The starting design is an antibody Fv that sits against a proteinase inhibitor from a flowering plant (Pentapetalae), using loops from both its heavy and light chains. All structures and effects on binding described here are computed predictions, with no experimental measurement behind them.

The target sequence, possibly one domain of the protein, is: MSCEGKTSWPELVGVEGEVAEETIERENPTVNVVVVKENAKGDTQFRCNRVRVRVNKNGIVTMTPQIG

The starting design, numbered sequentially along each chain, is: VH: QVQLQESGPGLVKPSETLSLTCTVSGGSISKLLQYWGWIRQPPGKGLEWIGSISYSGYAKYNPSLKSRVTISVDTSKNQFSLKMNSMTAADTAVYYCARLDLGYDPSGYDYEYLYFAYWGQGTLVTVSS VL: QSALTQPPSVSGAPGQRVAISCTGSSASLGYPDGVHWYQQLPRTAPKLLIYGASNRPSGVPDRFSGSQSGTSASLVITGLQPEDEADYFCQSYDTNLKAYVFGTGTKVTVL

Structure prediction before any mutation:
């Protein structure tokens, strides 16, 4: 299944989560960003309209944000 | 125990700007994944989310209201505020401030959506000439 | 049309069981455990009752329980007490509206 627009933001690892959230929403307005703790399990479904942004205790993105 | 208290005028003239402040006590506006929000309820009706803000000043708004709403935060005073332009009679409502939390499941999941964990007592704002 | 629909009212005698439905869509209730519930006593602010579909915060009696299946959710009150007479709202995030949304509200009357 292919999703619309940009699907992955490897350049945002190490960026503050709120900056990443704003960037993702601007670059792909079809997605909803969900900011979660880096170890959050999340549900098992794949969703074209969701990007999880995983942050550490300092609010820094630790994993590549991507559609899923 | 965090407590929230709304303050501001109870009467606003049509076309003017509403300005409300929420003062937080028993906790601080300082944590990741906690957000500070405004909700309104017209008399006898349901609840409408207006918007929310993080401690660092990142705000999100209900798209239906976004063009006339600004939310700001002052962490040194432990306060956050709402400005809503171009008020009309349809904006008459009780306005609540609240803290939004990301859910936590004992099995270790965080929930992906926020819920309104603590609410202020509310303040009635009437728009009338 | 409301993003989350609830019955306008339900009633029961003290000690009985009542259930309140919250019906949404793939946009408003498509994510698991995405529904939350609030109790609003007369002339007071809403108070969190259930979060993440089924979790009770500290201080909420265990006679309140919640569940979610598909795009529908339910709040159940067992052992109904006179102090449970209030308005009850479900809440979620709607991915099409990009907004937090509240249900239409249900008045619980204790007979």
């Amino acid at each position: 299944m292919s999703c619309e627009g940009k699907t992955s933001w490897p350049e945002l690892v190490g960026v503050e989560g709120e900056v990443a959230e704003e960037t993702i929403e601007r670059e792909n307005p079809t997605v909803n960003v969900v900011v979660v703790k880096e170890n959050a399990k999340g549900d098992t479904q794949f969703r074209c309209n969701r990007v999880r942004v995983r942050v550490n205790k300092n609010g820094i993105v630790t994993m590549t944000p991507q559609i899923g | 125990q965090v407590q929230l208290q709304e303050s501001g005028p109870g009467l606003v003239k049509p076309s003017e700007t509403l300005s409300l402040t929420c003062t937080v006590s028993g906790g601080s506006i300082s944590k990741l994944l906690q957000y500070w929000g405004w909700i309104r309820q017209p008399p006898g009706k349901g609840l409408e989310w207006i918007g929310s803000i993080s401690y660092s000043g990142y705000a999100k708004y209900n798209p239906s209201l976004k063009s006339r709403v600004t939310i700001s935060v002052d962490t040194s005073k432990n306060q956050f505020s709402l400005k809503m332009n171009s008020m009309t009679a349809a904006d008459t409502a009780v306005y609540y401030c609240a803290r939004l939390d990301l859910g936590y499941d004992p099995s270790g999941y965080d929930y992906e959506y926020l819920y309104f964990a603590y609410w202020g007592q509310g303040t009635l704002v009437t728009v009338s000439s | 049309q409301s993003a989350l629909t609830q019955p306008p009212s339900v009633s029961g005698a003290p000690g009985q069981r009542v259930a309140i439905s919250c019906t949404g869509s793939s946009a408003s209730l498509g994510y698991p455990d995405g529904v939350h519930w609030y109790q609003q006593l007369p002339r007071t602010a809403p108070k969190l009752l259930i979060y993440g579909a089924s979790n009770r915060p500290s201080g909420v009696p265990d006679r309140f329980s919640g569940s979610q299946s598909g795009t529908s959710a339910s709040l159940v009150i067992t052992g109904l007490q006179p102090e449970d007479e209030a308005d009850y709202f479900c809440q979620s995030y709607d991915t099409n509206l990009k907004a937090y949304v509240f249900g239409t509200g249900t008045k619980v009357t204790v007979l």

Heavy CDR-H2 faces a target helix bearing Glu18, Glu21, Glu22 and Glu25. CDR-H1 rests against target Val35, Lys37 and the loop around Lys57. CDR-H3 reaches the target loop from Ala40 to Asp43, and heavy Glu112 forms salt bridges with target Arg50 and Arg52. The light chain meets target Asp43 and Arg47 through CDR-L1, and Asn32 through CDR-L3.

What happens when heavy Y109R puts a positive charge in CDR-H3?

Result: Predicted binding is improved, and this becomes the working design. Heavy Tyr109 lies against target Lys41 and Gly42, whereas arginine only grazes Lys41. No new salt bridge appears, so the contacts do not explain the gain.

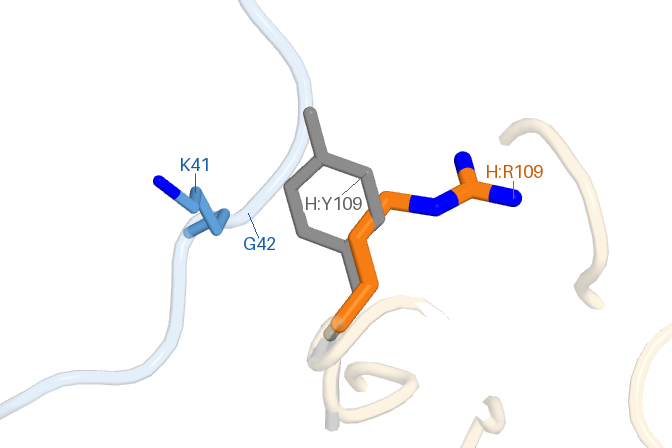
Heavy Y109R near target Lys41 and Gly42, with the old side chain gray, the new one orange and target residues blue. Only one of the repeated predictions is pictured each time, with dashes for its possible hydrogen bonds; the discussion ignores those that don't recur across predictions.

How does heavy Y58R fare opposite the acidic helix?

Result: It ranks worse and is dropped. Heavy Tyr58 rests on target Glu18, Glu21 and Glu22 and hydrogen-bonds to Glu25. Arginine touches the same surface and forms salt bridges with Glu21 and Glu25. Matching charges is not enough here, perhaps because exposed ion pairs must compete with water.

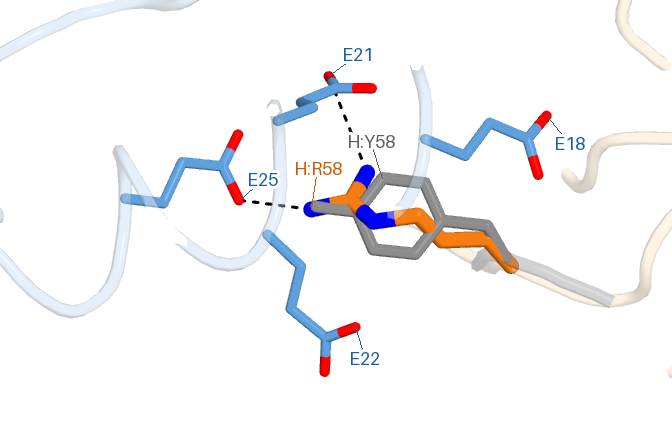
Heavy Y58R with target Glu18, Glu21, Glu22 and Glu25.

What does light T95D do in CDR-L3?

Result: Predicted binding is greatly reduced, and threonine stays. Light Thr95 nestles against target Asn32 and makes a backbone hydrogen bond with it. The aspartate variant cannot be placed reliably, so any explanation is tentative, but a charge may be costly in this close, neutral contact.

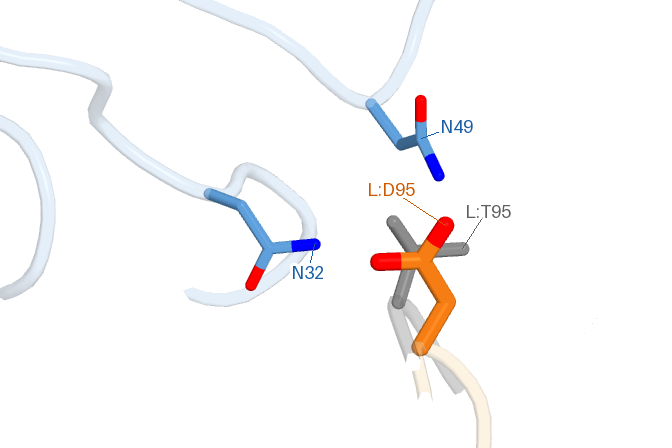
Light T95D with target Asn32 and Asn49.

And light Y31N, which puts a small amide in CDR-L1?

Result: The substitution is predicted to diminish binding and is set aside. In the working design, light Tyr31 lies against target Arg47 and Arg50, while asparagine just brushes Arg47. An aromatic face probably suits these arginines better than a short polar group does.

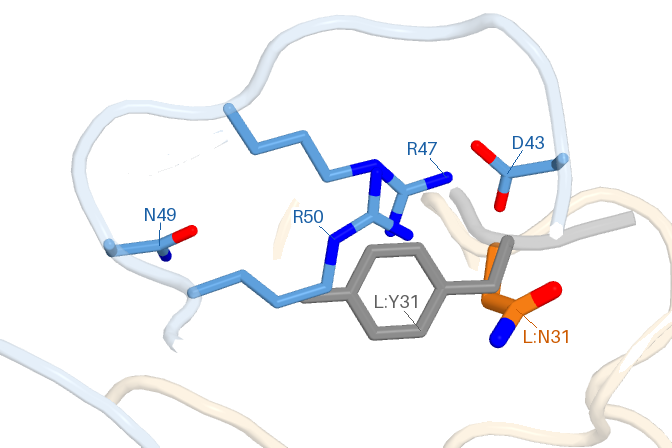
Light Y31N with target Asp43, Arg47, Asn49 and Arg50.

What follows from enlarging a CDR-H1 ring with heavy Y35W?

Result: The variant ranks far worse, so tyrosine remains. Heavy Tyr35 makes glancing contact with target Val35, and tryptophan makes equally light contact with Glu21. Heavy Tyr58 loses target Glu18, and light Lys98 trades its hydrogen bond to the Pro29 backbone for one to Asn32. The bulkier ring may be shifting the fit of both chains.

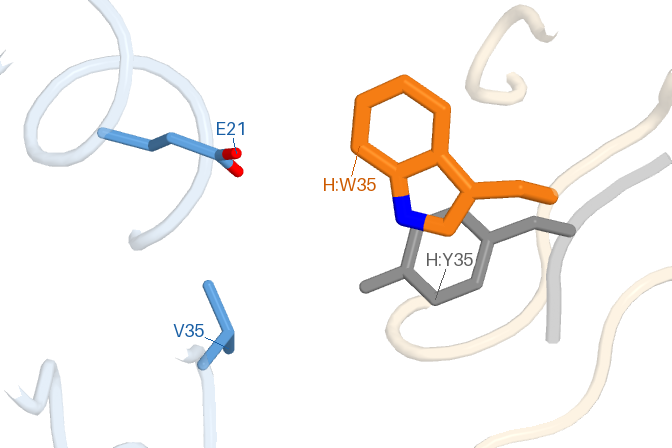
Heavy Y35W with target Glu21 and Val35.

What if a proline is added to one loop and removed from another, as heavy G108P/light P32I?

Result: Predicted binding is sharply reduced, and neither substitution is kept. Heavy Gly108 skims target Lys41 and light Pro32 rests on Asp43, but the variant's position on the target is uncertain. Either substitution could reshape its loop, and this trial cannot separate their effects.

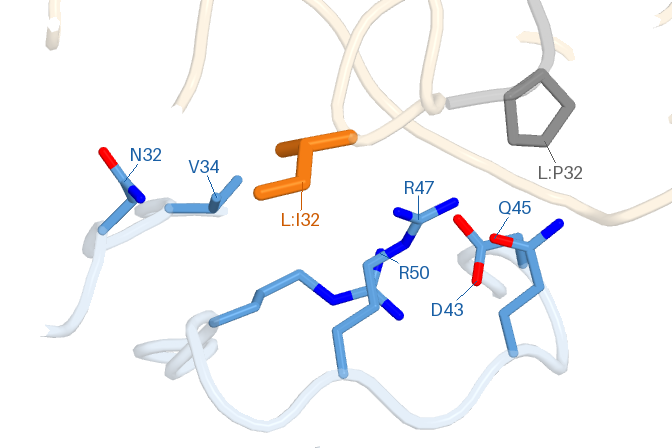
Light P32I, with the variant laid onto the earlier design's pose, beside target Asn32, Val34, Asp43, Gln45, Arg47 and Arg50.

How does the combination heavy Y58R/D110F behave?

Result: The pair is predicted to boost binding, and both enter the working design. Heavy Arg58 forms salt bridges with target Glu21, Glu22 and Glu25. Heavy Asp110 touches only target Ala40, whereas phenylalanine spreads over Val36, Ala40, Lys41, Gly42 and Arg52, and its backbone hydrogen-bonds to that of Lys41. Nearby, heavy Leu102 gains contact with target Val34 and Val36, and heavy Tyr104 bonds to the Lys37 backbone. Since Y58R alone ranks worse, the ring covering this partly nonpolar patch is the likelier source of the gain, although D110F is not tested alone.

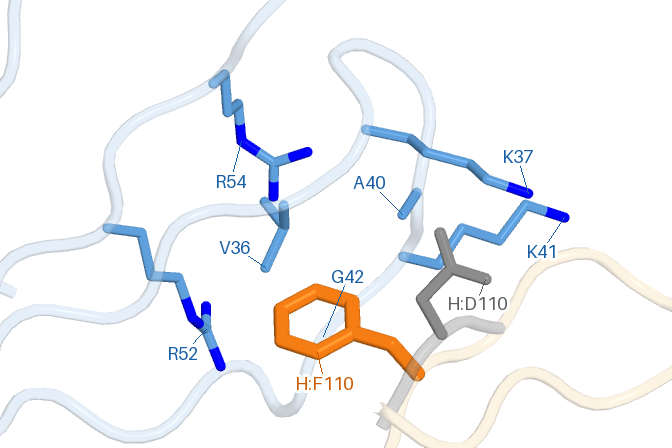
Heavy D110F with target Val36, Lys37, Ala40, Lys41, Gly42, Arg52 and Arg54.

What comes of heavy L32P in CDR-H1?

Result: It ranks far worse, and leucine is retained. Heavy Leu32 now leans on target Asn58 and Gly59, while proline scarcely reaches Lys57. Heavy Leu33 gains target Val55, but heavy Lys60 loses its salt bridge to Glu25, Leu102 loses Val34, and Tyr104 loses its bond to Lys37. Such scattered losses suggest that proline's constrained backbone alters how the heavy chain sits.

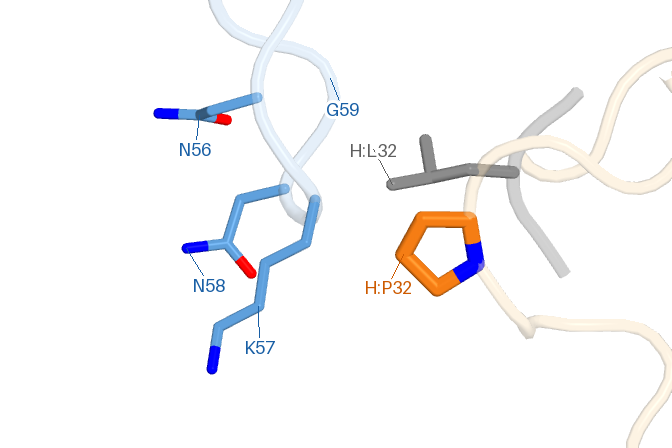
Heavy L32P with target Asn56, Lys57, Asn58 and Gly59.

What is the effect of light Y93D in CDR-L3?

Result: Predicted binding is greatly reduced, leaving the working design as it is. Light Tyr93 both lies against target Asn32 and hydrogen-bonds to it. No dependable arrangement emerges with aspartate, which plausibly lacks the reach and surface to do both jobs.

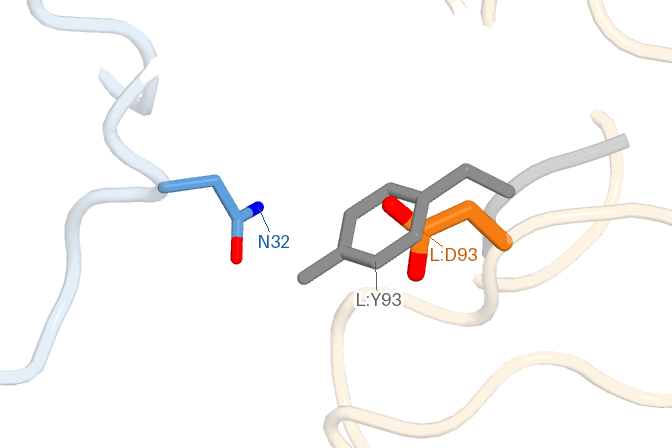
Light Y93D with target Asn32.

What about heavy L102Q, a polar side chain beside the target's valines?

Result: It ranks better and is carried forward. Heavy Leu102 touches target Val34 and Val36, whereas glutamine hydrogen-bonds to the backbone of Val35. Heavy Leu33 also gains Val36, though heavy Tyr104 loses Ala40 and its bond to Lys37, and Gly108 loses a backbone bond to Lys41. A strand can offer polar backbone groups even where its side chains are greasy, and satisfying one may outweigh these losses.

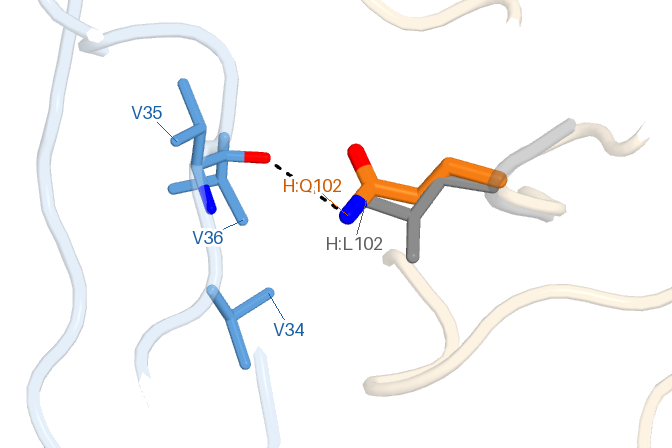
Heavy L102Q with target Val34, Val35 and Val36.

How do two larger side chains, heavy L33Y/light T95M, fare together?

Result: They are predicted to diminish binding, and both are discarded. Heavy Tyr33 keeps leucine's contacts with target Val36 and Lys37 but exchanges Val35 for Val55. Light Met95 keeps the backbone bond to target Asn32 and reaches Arg47, but loses the hydrogen bond that threonine now makes to Asn49. Light Lys98 gains contact with Asn32. Either substitution, or both, could be responsible.

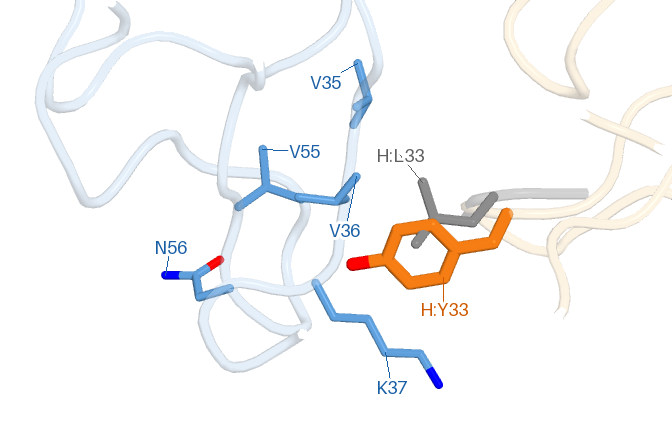
Heavy L33Y with target Val35, Val36, Lys37, Val55 and Asn56.

What does exchanging one positive side chain for another, heavy R58K, do?

Result: Predicted binding is essentially unchanged, so arginine stays. In the current working design, heavy Arg58 lies against target Glu18 and Glu22 without its earlier salt bridges. Lysine keeps the Glu18 contact and pairs with Glu22. Again, an added salt bridge here brings no evident benefit.

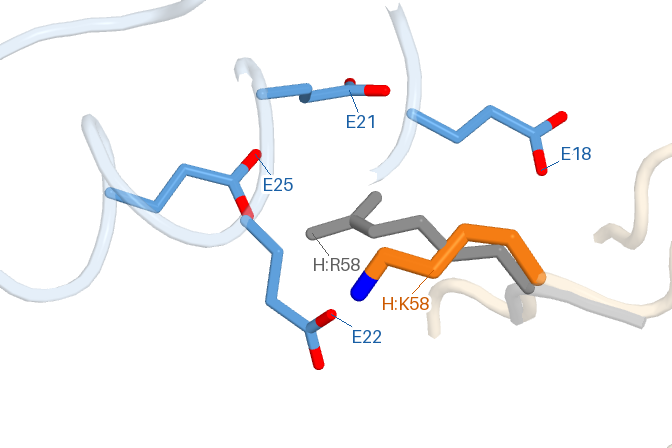
Heavy R58K with target Glu18, Glu21, Glu22 and Glu25.

What if heavy Y113F removes a hydroxyl from CDR-H3?

Result: The variant ranks about level and is not adopted. Heavy Tyr113 rests on target Val34. Phenylalanine does too and adds Asn32, while light Pro32 loses Asp43. The hydroxyl appears dispensable.

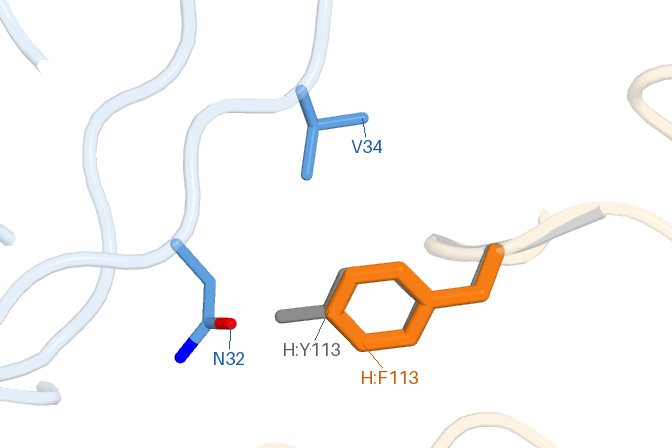
Heavy Y113F with target Asn32 and Val34.

And a smaller, more polar ring at that position, heavy Y113H?

Result: Predicted binding is about the same, and tyrosine is kept. Histidine only grazes target Val34, and light Pro32 again loses Asp43. Close contact between this ring and the valine seems to contribute little.

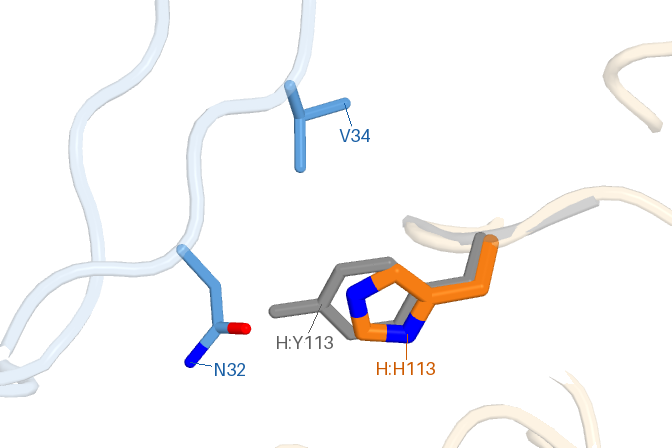
Heavy Y113H with target Asn32 and Val34.

What happens with heavy F110K?

Result: Predicted binding is reduced, so phenylalanine remains. Lysine finds no lasting contact, giving up the ring's coverage of target Val36, Ala40, Lys41, Gly42 and Arg52, along with the backbone bond to Lys41. Heavy Gln102 gains Val36, but heavy Glu112 fits less closely against Arg50. A flexible cation probably suits a nonpolar patch bordered by positive charges poorly, which supports a role for Phe110 in the earlier gain.

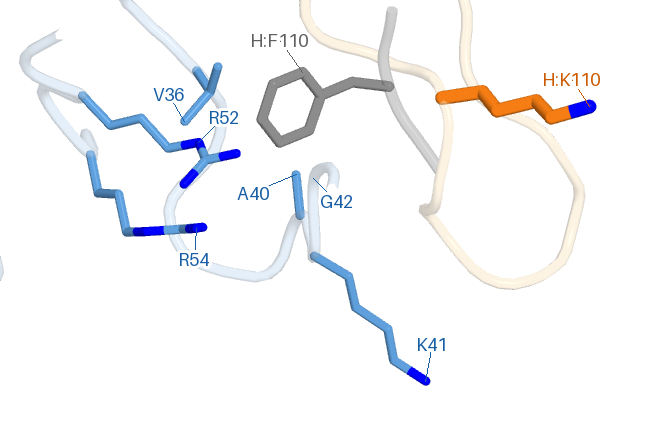
Heavy F110K with target Val36, Ala40, Lys41, Gly42, Arg52 and Arg54.

How does heavy S56M affect the contact with the helix?

Result: Predicted binding is effectively unchanged, and serine stays. Heavy Ser56 hydrogen-bonds to target Glu18, while methionine simply lies against it. The added contact may offset the lost bond.

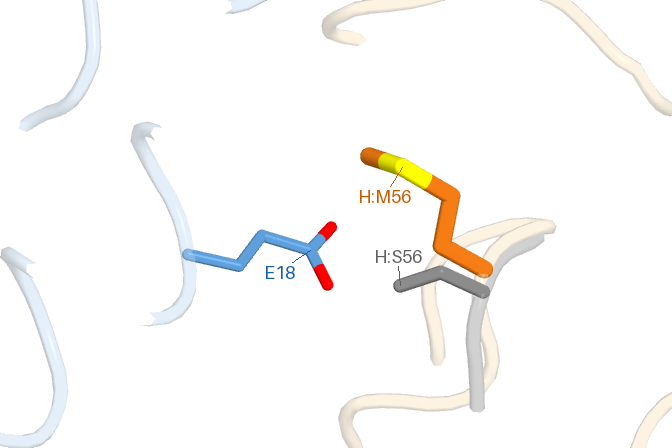
Heavy S56M with target Glu18.

The best design overall carries heavy Y58R/L102Q/Y109R/D110F and the original light chain. It ranks far better than the start, and its interface is predicted with confidence.

Its sequence is: VH: QVQLQESGPGLVKPSETLSLTCTVSGGSISKLLQYWGWIRQPPGKGLEWIGSISYSGRAKYNPSLKSRVTISVDTSKNQFSLKMNSMTAADTAVYYCARLDQGYDPSGRFYEYLYFAYWGQGTLVTVSS VL: QSALTQPPSVSGAPGQRVAISCTGSSASLGYPDGVHWYQQLPRTAPKLLIYGASNRPSGVPDRFSGSQSGTSASLVITGLQPEDEADYFCQSYDTNLKAYVFGTGTKVTVL

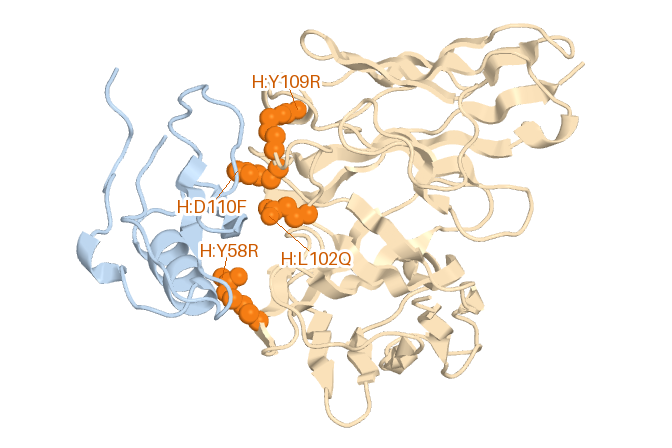
The whole final complex, with the target pale blue, the binder pale orange and side chains that differ from the start as orange spheres.

What, then, does this target want from a binder? In CDR-H3, the predictions favor an aromatic ring at heavy 110 over target Val36 and the Ala40 to Gly42 loop, and a glutamine at heavy 102 that bonds to the Val35 backbone. Arginine is preferred to tyrosine at heavy 109, for unclear reasons. Heavy Glu112 pairs with target Arg50 and Arg52, and heavy Lys60 with Glu21 and Glu25, though neither binder residue is varied. Around target Asn32, the predictions favor the neutral hydrogen-bonding side chains of light Tyr93 and Thr95. They also favor keeping light Tyr31 and heavy Leu32, while heavy 56 and 113 tolerate the alternatives tried.

They argue against aspartate at light 93 or 95, asparagine at light 31, proline at heavy 32, tryptophan at heavy 35 and lysine at heavy 110. They also give no reason to add salt bridges at heavy 58 simply because the target helix is acidic.